Biochemist: How does a nanobody grip a largely helical surface where exposed hydrophobic side chains sit among charged ones? That is the problem posed by this site on an HTH cro/C1-type domain-containing protein from Capnocytophaga.

The target sequence is: MISRIYLTFAIRNETKKKQSSEIKIKAKRKMRVVKIKNEVLEKLKEDERAIAHLFLKTNVPITTLKRWITANDEKLTMYGVLLAISEITQTEITEIVEIEES

The starting nanobody is: DVQLVESGGGLVNPGGSLRLSCAASGRTSSRLFMGWFRQAPGKEREFVVAILDNGYIDDAVSLEGRFTISRDNAKNTVYLQINSLRPEDTAVYYCASLYIDSSPDSKGRENEVYWGQGTLVTVSS

Structural biologist: The binder's CDR loops and framework cover target A52, F55 and L56, while its aspartates pair with target R49 and K57. Numbering is sequential along each chain, with no antibody scheme. All structures and binding changes here are computed predictions, not observations.

Biochemist: The first step is L32I in CDR1, where leucine rests against target E48, R49 and A52. What happens?

Structural biologist: Predicted binding is essentially unchanged, so the start remains the running best. Isoleucine keeps only target R49, while binder N111 gains a hydrogen bond to target K66. The side chain's exact shape seems to matter little.

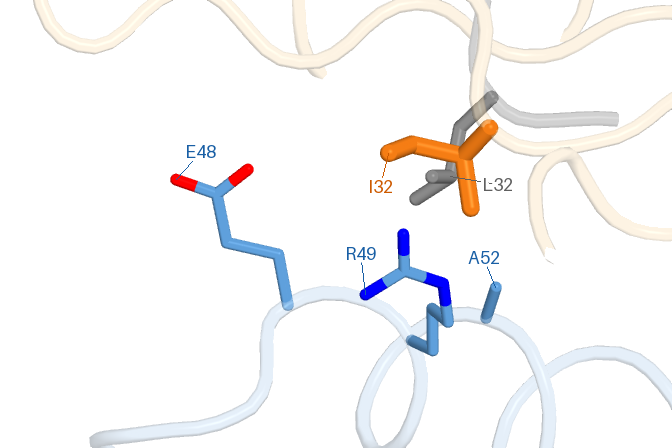
L32I beside target E48, R49 and A52, with the old side chain gray, the new one orange and target residues blue. Throughout, dashed lines are the polar contacts of just the one model drawn; the text counts only contacts that most of the models share.

Biochemist: What about D53Y+N111F? In CDR2, D53 forms a salt bridge with target R49; in CDR3, N111 grazes target I62 and T63.

Structural biologist: The pair scores far below the running best, and its placement is uncertain. Losing the salt bridge is a plausible cause, but the mutations cannot be separated.

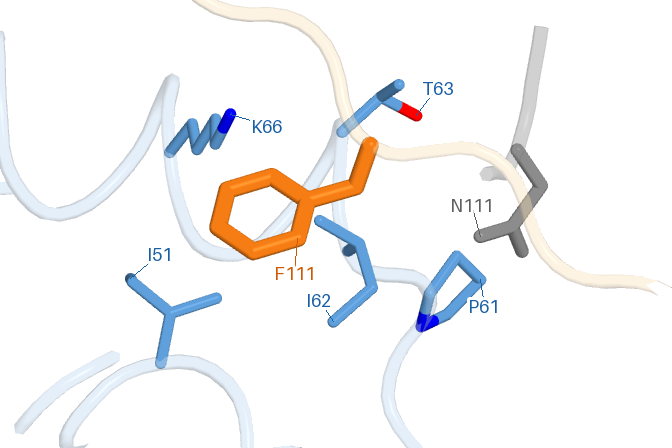
N111F laid onto the earlier pose, near target I51, I62, T63 and K66.

Biochemist: And P104S+V113N in CDR3? P104 has no lasting target contact, while V113 lies against target F55.

Structural biologist: Predicted binding is greatly reduced, with no reliable pose. A polar amide may suit that phenyl ring poorly, though removing proline could also loosen the loop.

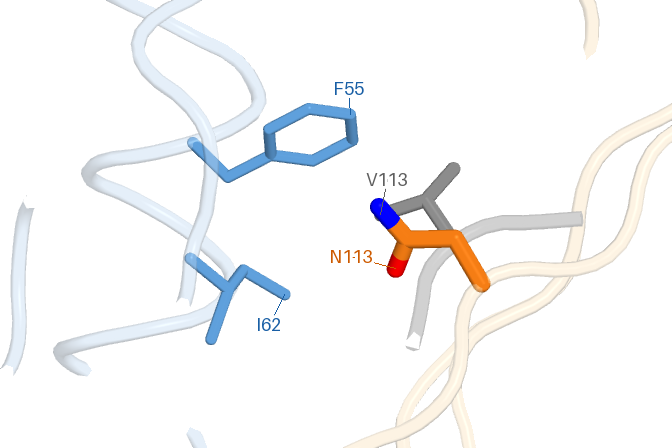
V113N with target F55 and I62.

Biochemist: N54K changes a CDR2 residue that leans on target R49. How does it fare?

Structural biologist: It underperforms in silico. There is no dependable structure to inspect, but lysine would put a positive charge beside arginine, so repulsion is a reasonable inference.

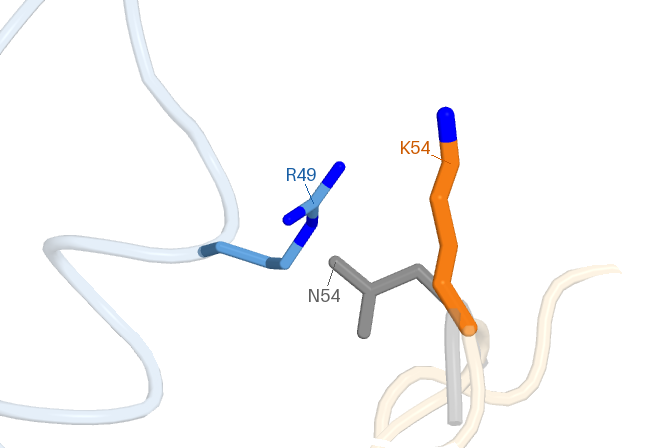
N54K beside target R49.

Biochemist: Next is D58I in CDR2. The aspartate forms a salt bridge with target K57 and also lies near target E87.

Structural biologist: This scores above the start and becomes the running best. Isoleucine packs against target H53, which binder L52 and Y56 release, and binder N111 hydrogen-bonds to target K66. Nonpolar contact and relief from repulsion by target E87 probably outweigh the lost salt bridge.

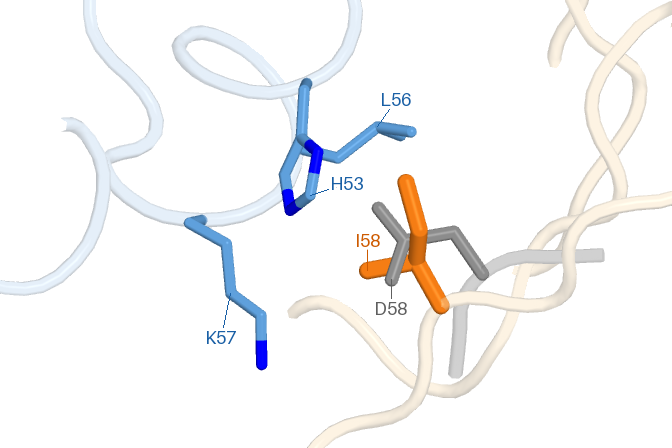
D58I with target H53, L56 and K57.

Biochemist: From there, what does L32Q+N111L do? Binder L32 now touches target E48 and A52, and N111 has that hydrogen bond.

Structural biologist: It falls far below the running best. Glutamine finds no stable contact. The new leucine meets target F55 and I62, but framework residues F37 and W115 lose target F55. Either added polarity in CDR1 or disturbed framework packing could be responsible.

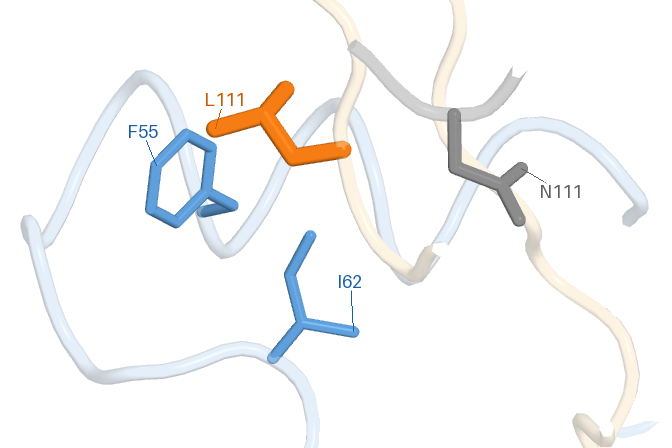
N111L near target F55 and I62, with the old binder laid onto the new pose.

Biochemist: How about L32I+V113L? Binder L32 still contacts target E48 and A52, and V113 contacts target F55.

Structural biologist: Predicted binding is improved, and both are carried forward. I32 only brushes its neighbors, L113 packs against target F55 as binder W115 loses it, and binder I100 regains target E48. L32I alone is neutral in the starting design, which suggests the larger side chain at 113 helps, although the background differs.

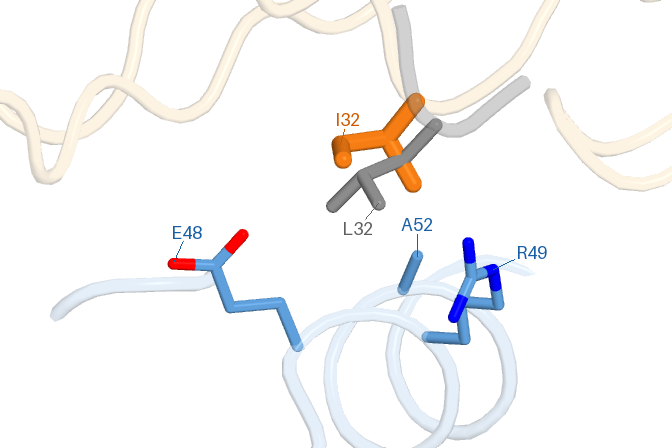
L32I with target E48, R49 and A52.

Biochemist: Then comes A50I+I58L in CDR2, where A50 touches target L56 and I58 touches target H53.

Structural biologist: That underperforms by a wide margin in silico, leaving no trustworthy pose. Isoleucine may be too bulky for alanine's space, but this step alone cannot assign blame.

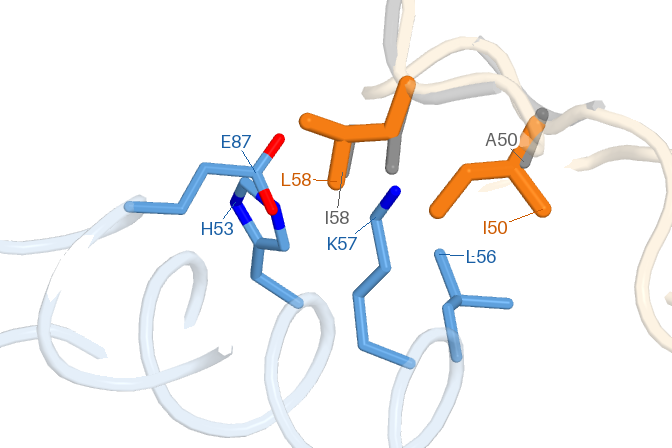
A50I+I58L laid onto the earlier pose, with target H53, L56, K57 and E87.

Biochemist: What of L52F? This CDR2 leucine sits against target R49.

Structural biologist: It scores level with the running best and is not kept. The ring reaches target R49, A52, H53 and L56, so the contacts do not explain the lack of gain.

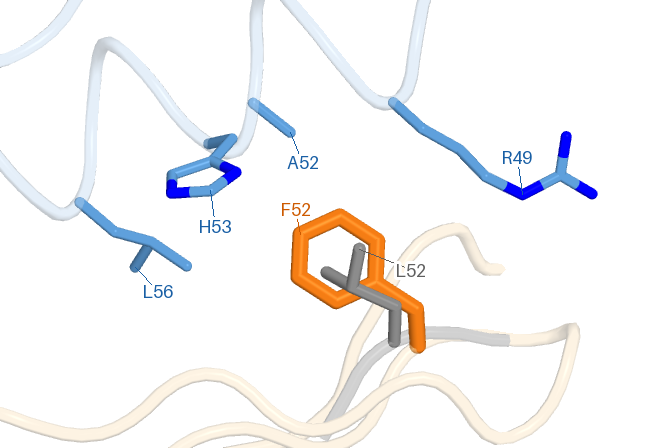
L52F among target R49, A52, H53 and L56.

Biochemist: F33H exchanges rings in CDR1, where phenylalanine covers target A52, F55 and L56. What follows?

Structural biologist: Predicted binding is sharply reduced, and the binder cannot be placed with confidence. Histidine is smaller and more polar, so it probably covers this hydrophobic center poorly and costs more to remove from water.

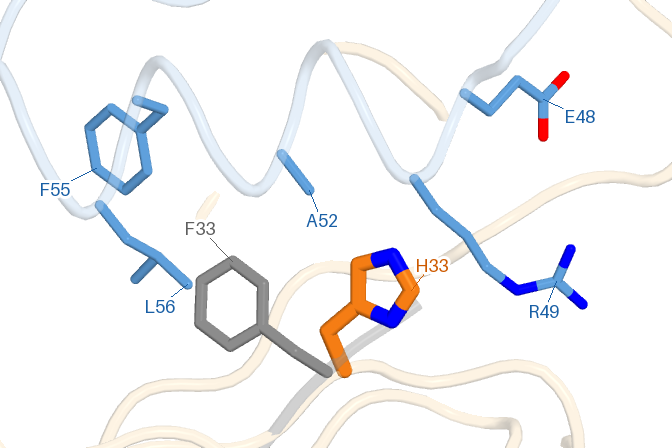
F33H laid onto the earlier pose, facing target A52, F55 and L56.

Biochemist: And D53L+L98V? Binder D53 pairs with target R49, while L98 in CDR3 contacts target A52 and I62.

Structural biologist: The variant scores far below the running best, without a settled pose. One mutation removes a charge pair and the other shortens a hydrophobic side chain; either could hurt. Both replacements of binder D53 accompany large losses, though neither is isolated.

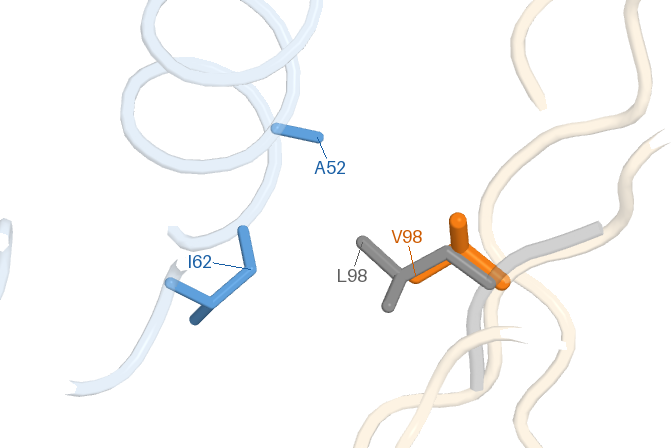
L98V laid onto the earlier pose, near target A52 and I62.

Biochemist: S102R alters a CDR3 serine with no consistent target contact. Does it register?

Structural biologist: Predicted binding stays about the same, so serine remains. Binder R102 and R109 both form salt bridges with target E48. Such pairs, if exposed, may barely repay the cost of shedding water and ordering flexible side chains.

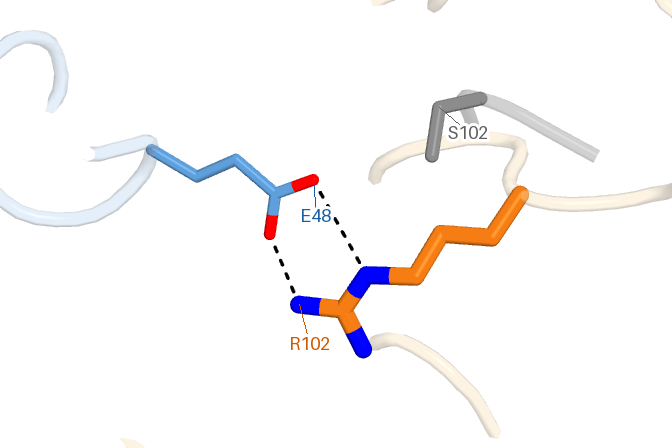
S102R beside target E48.

Biochemist: Also in CDR3, there is I100V+N111Y. At this point I100 rests on target E48, and N111 on target I62.

Structural biologist: The pair outperforms in silico and becomes the running best. V100 only skims target E48, while Y111 hydrogen-bonds to that residue's backbone and packs against target I51, I62 and K66. Binder R109 also gains contact with target E48 and a hydrogen bond to the backbone of target K45. Tyrosine's ring and hydroxyl plausibly suit this mixed surface, but valine may contribute by making room.

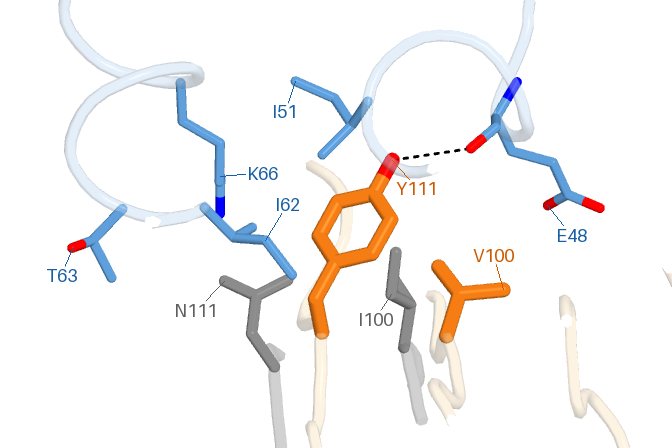
I100V+N111Y with target E48, I51, I62 and K66.

Biochemist: What does V100P do, given that valine's marginal contact with target E48?

Structural biologist: Predicted binding is reduced. Proline's contact is just as marginal, but binder R109 loses its hold on target K45 and E48, and binder I32 loses target R49. Binder E110 gains a salt bridge to target K66 and Y111 packs against target E48, apparently without compensating. Proline's constrained backbone may reshape the loop.

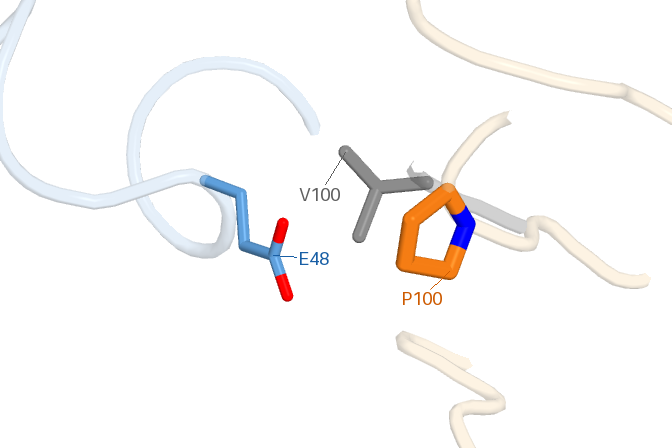
V100P beside target E48.

Biochemist: And I32D? In the running best, this isoleucine lies against target R49.

Structural biologist: It scores below the running best. Aspartate hardly reaches target E48, R49 or A52, and binder Y111 loses its hydrogen bond to the target backbone. Nearby target E48 may make an acid unwelcome despite the arginine.

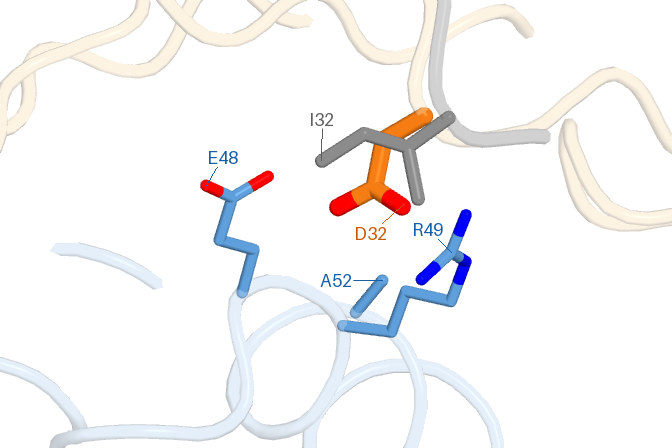
I32D with target E48, R49 and A52.

Biochemist: Y56W enlarges a CDR2 residue that only grazes target H53. What is the result?

Structural biologist: It is roughly a tie in silico, and tyrosine stays. Tryptophan makes no persistent contact, suggesting that this position is now peripheral.

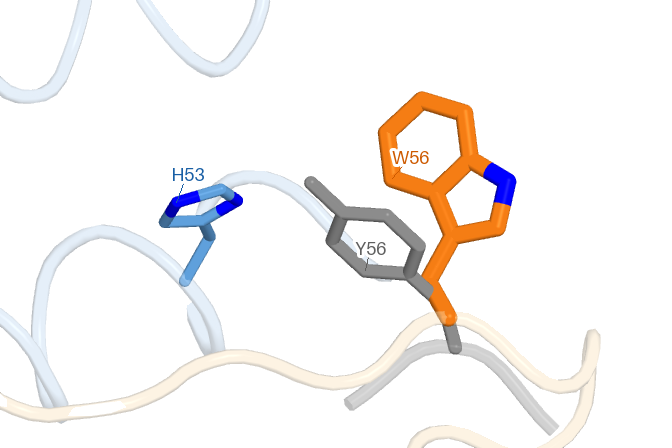
Y56W near target H53.

Biochemist: What about I58L alone? The isoleucine currently contacts target H53 and K57.

Structural biologist: Predicted binding is about unchanged, so isoleucine is retained. Leucine still meets target H53, and either hydrophobic shape seems acceptable. That points to A50I as the likelier problem in the earlier pair, albeit in a different background.

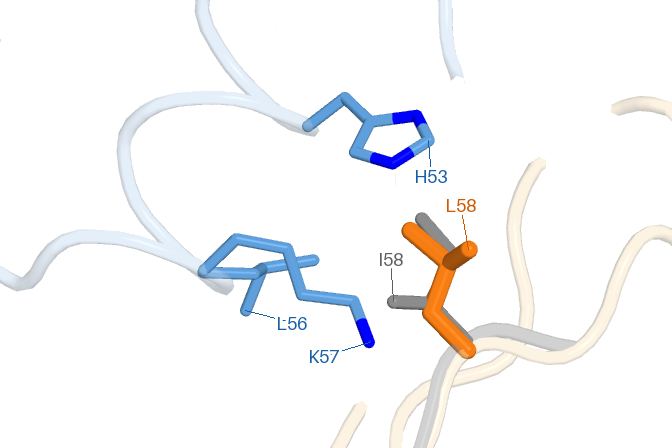
I58L with target H53, L56 and K57.

Biochemist: How does N54D+S103D fare? Binder N54 touches target R49, while S103 in CDR3 has no regular partner on the target.

Structural biologist: It scores on a par with the running best and is not adopted. D54 keeps the contact and adds a salt bridge to target R49; D103 remains unengaged. With binder D53 already pairing with that arginine, another acid may add little.

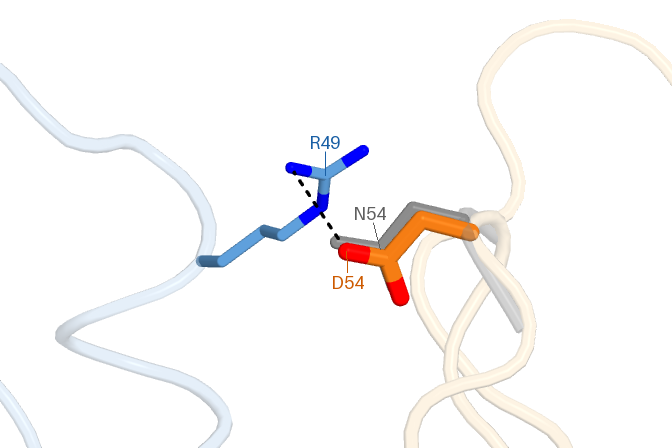
N54D beside target R49.

Biochemist: Which design is best overall?

Structural biologist: The one carrying L32I+D58I+I100V+N111Y+V113L. It scores far above the start, with moderate confidence in its predicted interface.

Its sequence is: DVQLVESGGGLVNPGGSLRLSCAASGRTSSRIFMGWFRQAPGKEREFVVAILDNGYIIDAVSLEGRFTISRDNAKNTVYLQINSLRPEDTAVYYCASLYVDSSPDSKGREYELYWGQGTLVTVSS

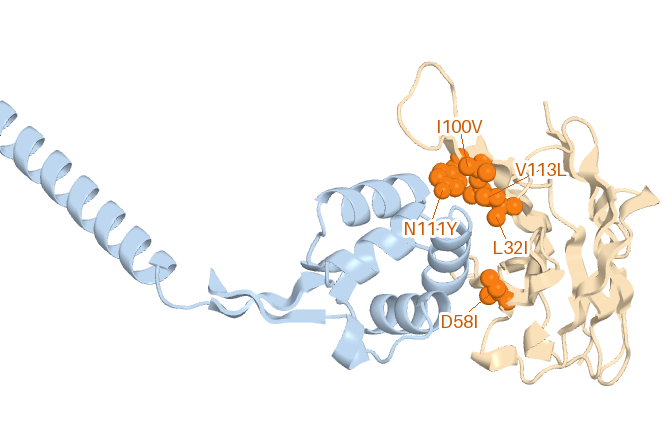
The whole final complex, with the target pale blue, the binder pale orange and side chains that differ from the start as orange spheres.

Biochemist: So what does this target want from a binder?

Structural biologist: The predictions favor hydrophobic cover over target A52, F55 and L56, supplied by binder F33, F37, F47, A50, L98 and L113. They favor an aliphatic side chain at binder 58 against target H53, and leucine or isoleucine at binder 32. At the edges, they support keeping binder D53 opposite target R49, and Y111, alongside V100, for both packing and a hydrogen bond to the target backbone. Binder D59 and R109 add further hydrogen bonds.

In the binder, they disfavor histidine at 33, lysine at 54, aspartate at 32 and proline at 100. Bulk at 50 and polarity at 113 are also suspect, though only from paired mutations. Extra salt bridges and larger rings in CDR2 bring no predicted gain, so an added contact is not in itself a reason to keep a mutation.